Student: The target is thiol peroxidase from Vibrio cholerae serotype O1: MTVTFQNNPVSISGSFPKVGDRLPSFTLCGADLNDLNNEDFKGKKIVMSIFPSIDTPVCSKSVKVLQNALMTRSDTVLLCVSADLPFAMSRFCTEHAVANVTNASFFREPAFTERFGVNLNEGALRGLAARAVIVADEFGVITHSELVNEITNEPDYDRILMSL

The starting minibinder is: SNPLVEIFRLFLERARELLEEAEEEGHPEADLDRMRRLIRQMRDIYDRAKRVAADDSLSEATKRQRLKALLAEMRAVHARVLEIAQ

The two are predicted to dock like this:
């Protein structure tokens, strides 16, 4: 399976989950260096925004758009997922006045990318995640499943919000 | 087509795949029959969603409200399919 980076093919591996699936189990590193897992979000809707790095311009834009759209939804968590160390993700949020997100890193759980079918498995970006958005409802069932074909493009915000 | 209606289609397609997997795994026929009945309910809900989206007498806000209500029904039925498939 392939996506593109600046219109060049990049191979991805793993099985990207479908609408109607349960959200796969995960263990990720939170901002306080403690583990986050599915149980930490029980009963909440999750907008899982997955990306190569928090330090890219597309991430800055998409995080702000999603945060602003979701800030009045107390039943919904915006979970931002990348390979970045939690320190870098926290610094980004401080610098850009982003307060209403949960940052989660797979830096010490590299199997995450294969489990979620977002593993960039070759070339200069190998080990990073592709750009994706998965929305799970309060029962952990997926209602939106978007693997962004061109990694530098924004996701479909209207469809994300419609799925909530 | 309406993006909300696409969600219904995807739920229905996933439920059909789960039934095929359960058949291949040798689930009891009573369980398979329950899944088939639930999938028929999901198909009815999908058909109703398509009719709402195609109804030119409704405002876009009314279509969205009614489709969200139907989607809650769809999710509830699908959750029962997931329960049996496990």
């Amino acid at each position: 399976m392939t996506v593109t980076f600046q219109n060049n093919p990049v191979s991805i591996s793993g099985s990207f989950p479908k609408v109607g699936d349960r959200l796969p189990s995960f263990t990720l590193c939170g901002a306080d260096l403690n583990d986050l897992n599915n149980e930490d979000f029980k009963g909440k809707k999750i907008v899982m925004s997955i990306f190569p790095s928090i330090d890219t311009p597309v991430c800055s834009k998409s995080v702000k758009v999603l945060q602003n759209a979701l800030m009045t939804r107390s039943d919904t968590v915006l979970l931002c997922v990348s390979a970045d160390l939690p320190f870098a993700m926290s610094r980004f949020c401080t610098e850009h006045a982003v307060a209403n997100v949960t940052n989660a890193s797979f830096f010490r759980e590299p199997a995450f990318t294969e489990r979620f079918g977002v593993n960039l498995n070759e070339g200069a970006l190998r080990g990073l995640a592709a750009r994706a958005v998965i929305v799970a409802d309060e029962f952990g069932v997926i209602t939106h499943s978007e693997l962004v074909n061109e990694i530098t493009n924004e996701p479909d915000y209207d469809r994300i919000l419609m799925s909530l | 087509s309406n993006p909300l209606v696409e969600i219904f289609r995807l739920f229905l397609e996933r439920a059909r795949e789960l039934l095929e997997e359960a058949e291949e795994e040798g689930h009891p026929e009573a369980d398979l029959d329950r899944m088939r009945r639930l999938i028929r309910q999901m198909r009815d809900i999908y058909d109703r969603a398509k009719r709402v989206a195609a109804d030119d007498s409704l405002s876009e806000a009314t279509k969205r409200q009614r489709l969200k209500a139907l989607l809650a029904e769809m999710r509830a039925v699908h959750a029962r399919v997931l329960e049996i498939a496990q």

Tutor: Every structure and effect here comes from a computed prediction of the interface, not from measurement.

Student: What does Phe8Ile/Ala76Arg do to the binder?

Tutor: It gives a predicted gain and becomes the baseline. Neither position 8 in helix 1 nor 76 in helix 3 touches the target consistently, before or after. Binder Arg64 newly rests against target Met162, but the contacts offer no clear explanation.

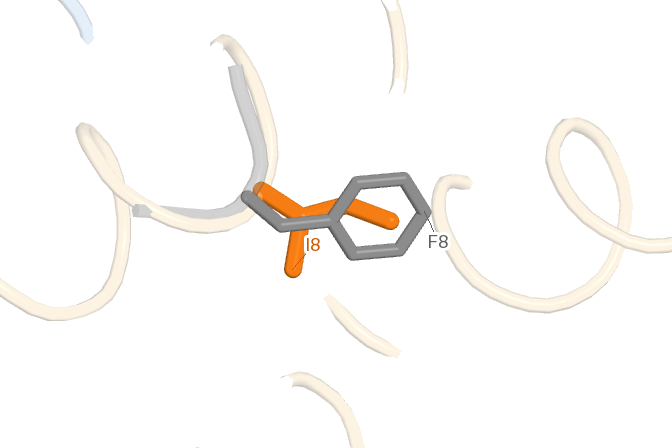
Phe8Ile, with no target residue near enough to draw; close-ups show old side chains in gray, new ones in orange and target residues in blue. Only one of the repeated predictions is pictured each time, with dashes for its possible hydrogen bonds; the text goes by what most predictions agree on, which may be fewer bonds.

Student: How does Ser1Asp/Phe11Asp/His78Thr fare?

Tutor: It is predicted to be severely damaging, leaving no reliable binding arrangement. Binder Phe11 covers target Val19, Gly20, Val141 and Thr143 in the baseline, and His78 hydrogen-bonds to the target's Gly20 backbone, while Ser1 only grazes target Arg159. A carboxylate probably suits that largely nonpolar patch poorly, and threonine may be too short for the bond.

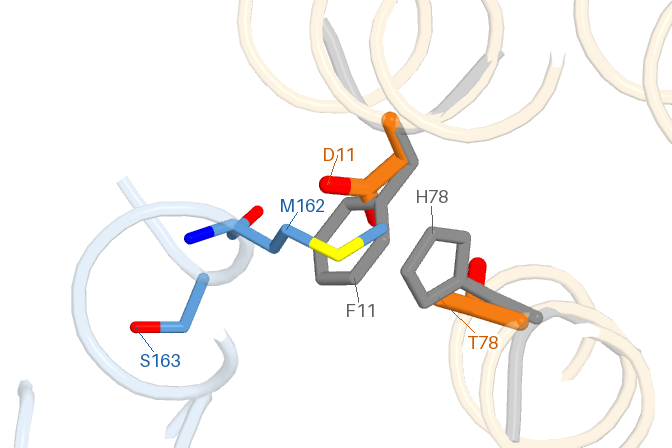
Phe11Asp and His78Thr, with the old binder overlaid on the new pose, beside target Met162 and Ser163.

Student: And Ser1Asp/Leu10Ser/Lys68Phe?

Tutor: A large predicted loss. Binder Lys68 hydrogen-bonds to the backbone of target Met162 and Leu164, which phenylalanine, lacking a side-chain donor, only brushes. Ser10 still meets target Val19 but offers less nonpolar surface, and Asp1 has no lasting contact. The lost hydrogen bonds may contribute.

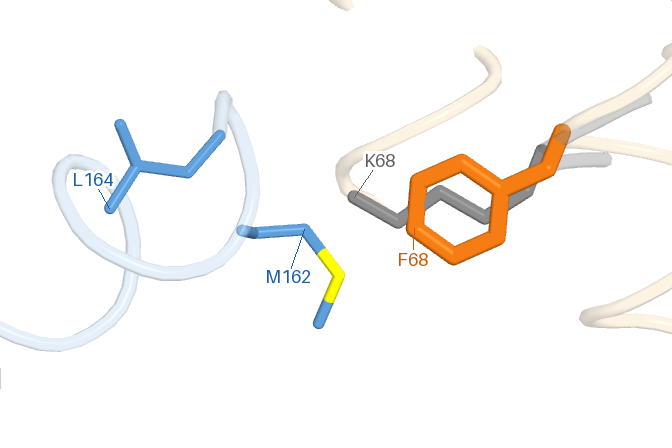
Lys68Phe beside target Met162 and Leu164.

Student: What about Pro3Lys/Lys68Leu/Glu83Gln?

Tutor: This mutant is predicted to be strongly damaging too. Lys3 keeps proline's contacts with target Arg159 and Met162 and adds a salt bridge to target Asp156, while position 83 still skims target Arg22. But Leu68 makes no backbone bonds, and binder Arg14 and Arg64 lose packing. The new bridge apparently cannot compensate.

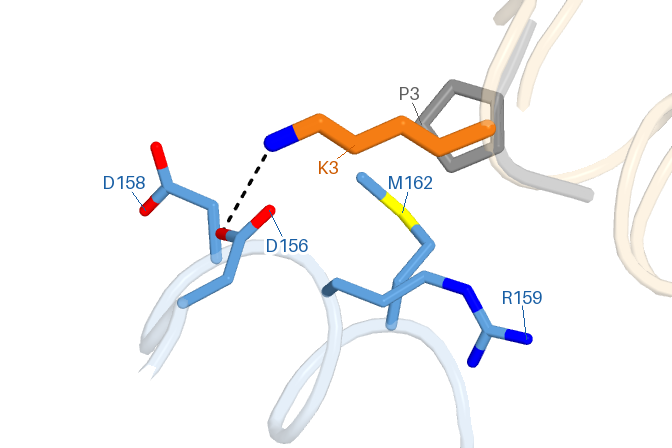
Pro3Lys with target Asp156, Asp158, Arg159 and Met162.

Student: What happens with Phe11Ile/Leu71Phe/Glu83Asp?

Tutor: It is predicted to be advantageous, and all three mutations carry forward. Ile11 gives up most of phenylalanine's contacts, but Phe71 in helix 3 reaches target Thr143 and Ser163, where leucine had no regular partner. Asp83 turns a glancing contact with target Arg22 into a salt bridge. Relocating the aromatic bulk may help, as may the charge pair; their effects are not separated.

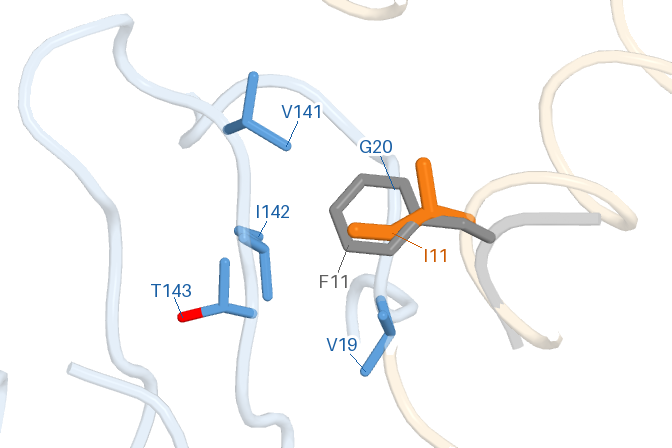
Phe11Ile with target Val19, Gly20, Val141, Ile142 and Thr143.

Student: And Leu10Glu/Glu23Arg/Arg43Glu?

Tutor: The prediction is essentially unchanged, so the baseline stays. Glu10 still lies against target Val19 and adds a salt bridge to target Arg159, while binder Ile7 trades target Thr143 for Arg159. Binder positions 23 and 43 remain off the interface. An extra salt bridge need not pay, perhaps because charged groups must shed water to pair.

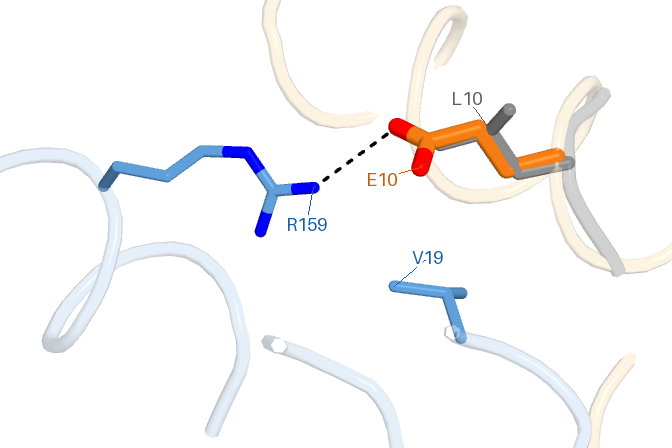
Leu10Glu with target Val19 and Arg159.

Student: How about Ile7Leu/Arg75Tyr/Ala79Leu?

Tutor: The predicted loss is large, and the binder's placement becomes uncertain. In the baseline, Arg75 forms salt bridges with target Asp137 and Glu138, which neutral tyrosine cannot replace. Ala79 sits against target Phe139, where leucine might crowd, and Ile7 fits against target Thr143 and Ser163. Losing the charge is a plausible cause, though not an isolated one.

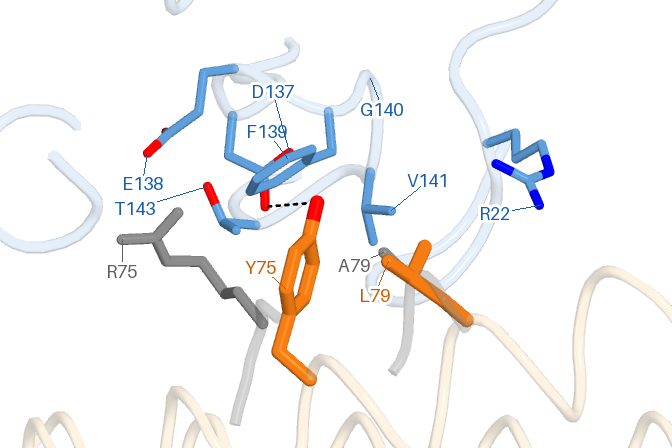
Arg75Tyr and Ala79Leu with target residues including Arg22, Asp137, Glu138 and Phe139.

Student: What does Glu24Ala/Pro28Ser do?

Tutor: It is predicted to be tolerated, without benefit, and is not kept. Neither binder position, in helix 1 and the following loop, engages the target with either side chain. A few contacts shift elsewhere, to no net effect.

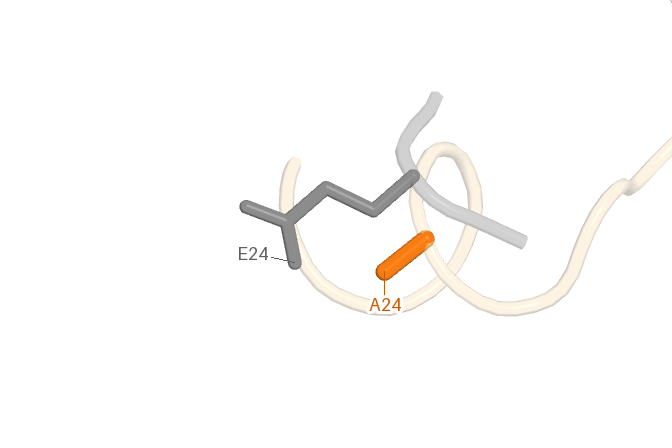
Glu24Ala, with no target residue within drawing range.

Student: And Ile7Ser/Phe71Ser/His78Gln?

Tutor: That mutant brings a predicted loss. Binder Ile7 and Phe71 both press on target Thr143 and Ser163, whereas Ser7 makes only faint contacts and Ser71 no persistent ones. Gln78 preserves the hydrogen bond to target Gly20 and the contact with Val141, so the missing hydrophobic bulk seems the likelier cause.

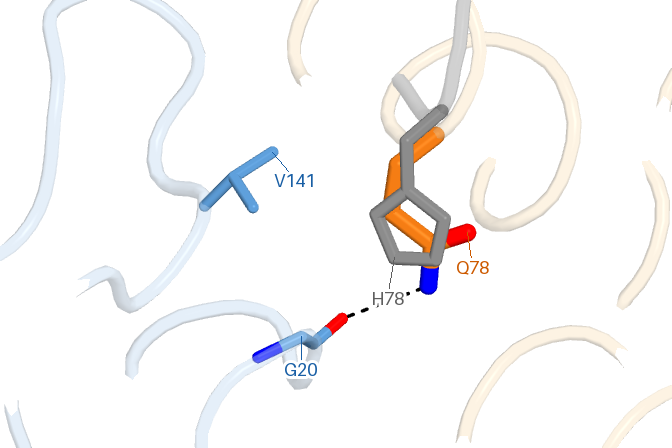
His78Gln beside target Gly20 and Val141.

Student: What comes of Met42Gln/Lys63Arg?

Tutor: A slight predicted gain, which makes it the baseline. Position 42 in helix 2 and position 63 in helix 3 have no stable target partner before or after, so the contacts leave this unexplained.

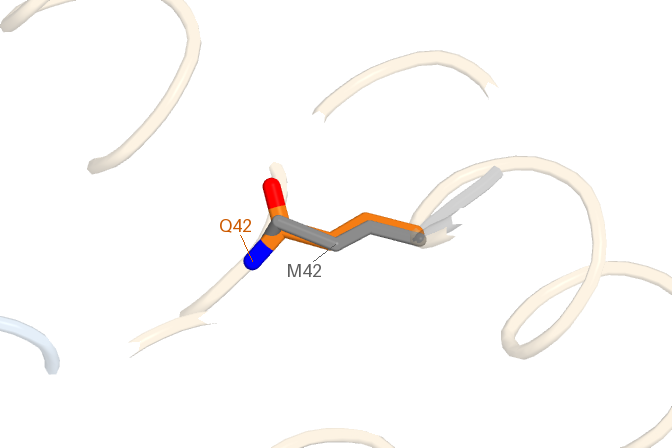
Met42Gln, with no target residue close enough to show.

Student: How does Ile7Ala/Leu10Asp/Arg76Ala compare?

Tutor: It is predicted to be damaging. Ala7 only grazes target Val19 and Thr143, giving up isoleucine's packing. Asp10 still meets target Val19, though it sets a charge against a nonpolar side chain. Arg76 touches target Phe139 in this baseline, and so does Ala76. Reduced hydrophobic cover from helix 1 may outweigh the polar contacts gained by binder Glu6 and Lys68.

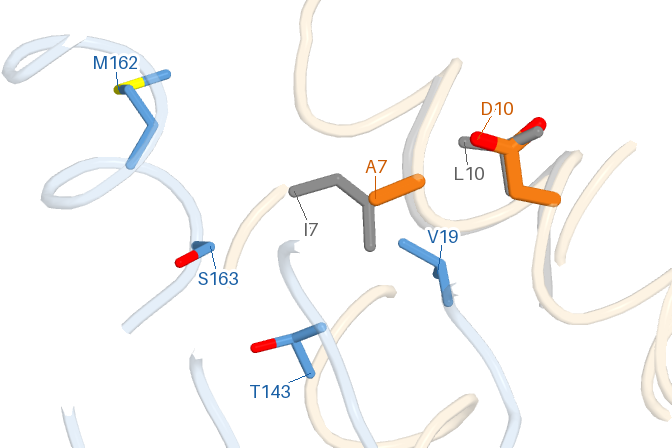
Ile7Ala and Leu10Asp with target Val19, Thr143, Met162 and Ser163.

Student: And Arg14Ser/His78Ser/Leu82Glu?

Tutor: A heavy predicted loss, with no trustworthy docking. In the baseline, Arg14 pairs with target Asp21, His78 bonds to the backbone of target Gly20, and Leu82 leans on target Arg22. Serines are probably too short to stand in, and although glutamate could in principle pair with arginine, it does not rescue this mutant.

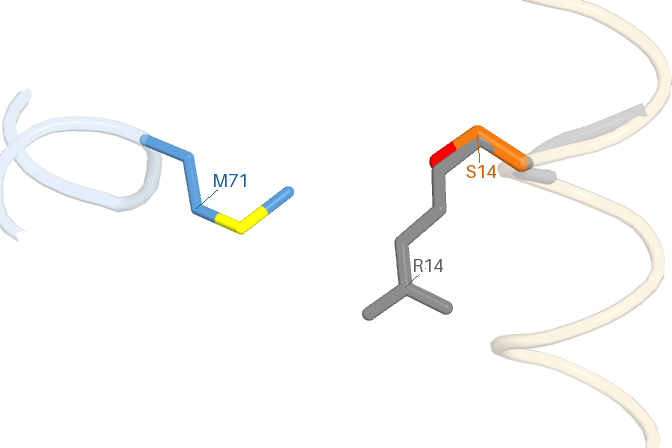
Arg14Ser, with the old binder overlaid on the new pose, near target Met71.

Student: What about Pro3Ser/Leu82Phe?

Tutor: The result is a predicted loss. Ser3 keeps target Met162 but lets go of Arg159. Phe82 spreads beyond target Arg22 onto Gly20 and Asp21, while binder Glu17 loses its salt bridge to target Lys18. The larger ring may displace its neighbours, or proline's packing may be missed.

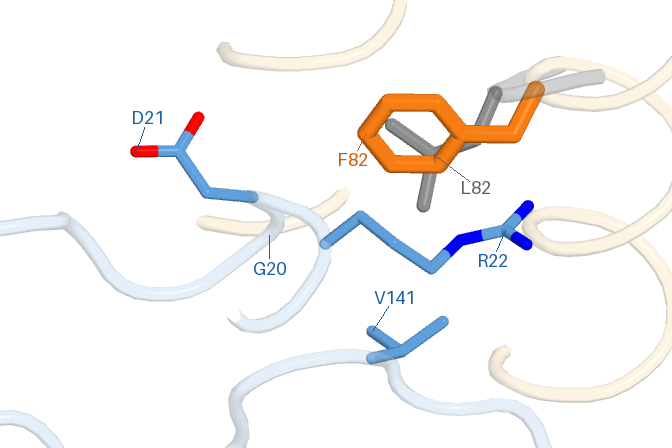
Leu82Phe with target Gly20, Asp21, Arg22 and Val141.

Student: And Phe71Leu/Leu82Asp?

Tutor: It is predicted to be highly damaging, and no dependable complex emerges. The binder loses its ring against target Thr143 and Ser163 and its leucine against target Arg22. Leu71 is compatible with docking in the starting design, but there Phe11 is present. Lacking both rings could be costly, as could a short, charged side chain at 82.

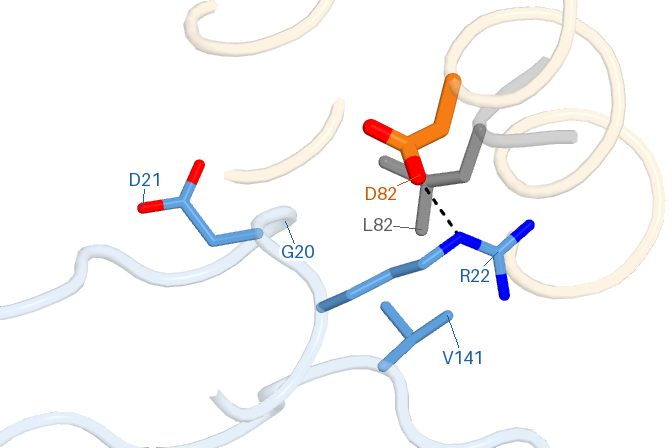
Leu82Asp with target Gly20, Asp21, Arg22 and Val141.

Student: How does Arg14Trp/Leu82Asn fare?

Tutor: Here too the predicted loss is large and the placement unresolved. Tryptophan cannot reproduce Arg14's salt bridge to target Asp21, and asparagine lacks the nonpolar surface that Leu82 lays against target Arg22. Either could be responsible.

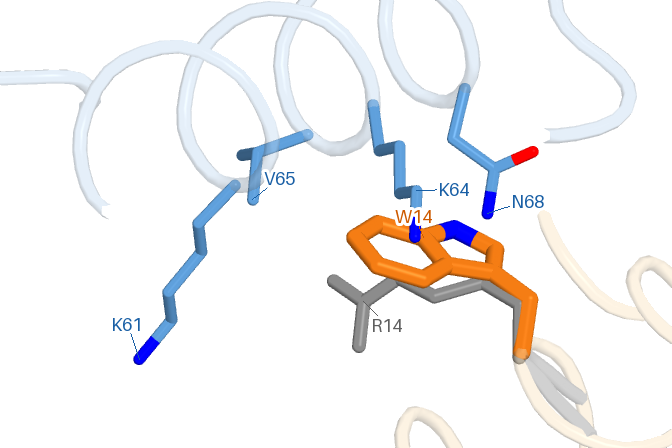
Arg14Trp, with the old binder overlaid on the new pose, near target Lys61, Lys64, Val65 and Asn68.

Student: Which design is best overall?

Tutor: The one carrying Phe8Ile/Phe11Ile/Met42Gln/Lys63Arg/Leu71Phe/Ala76Arg/Glu83Asp, a large predicted gain over the start, with a confidently modelled interface: SNPLVEIIRLILERARELLEEAEEEGHPEADLDRMRRLIRQQRDIYDRAKRVAADDSLSEATRRQRLKALFAEMRRVHARVLDIAQ

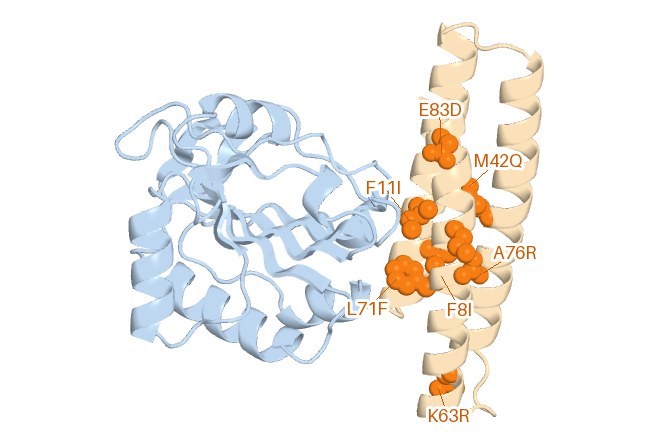
The final complex, with the target pale blue, the binder pale orange and side chains that differ from the start as orange spheres.

Student: So what does this target want from a binder?

Tutor: The predictions favor hydrophobic bulk from helices 1 and 3: Ile7 and Phe71 against target Thr143 and Ser163, Pro3 and Leu4 on target Met162, and Leu82 along target Arg22. Around these they favor matched charges: Arg14 with target Asp21, Glu17 with target Lys18, Arg75 with target Asp137 and Glu138, and Asp83 with target Arg22. Binder position 78 appears to suit a donor long enough to reach the target's Gly20 backbone.

The mutations come in groups, so rules for single positions are inferences. Still, the predictions argue against shrinking binder positions 7 or 71, putting an acid at 11, removing arginine at 14 or 75, or making 82 polar or aromatic. Nonpolar replacements for binder Lys68 also accompany large predicted losses, although its hydrogen bonds are not a steady feature of the final interface.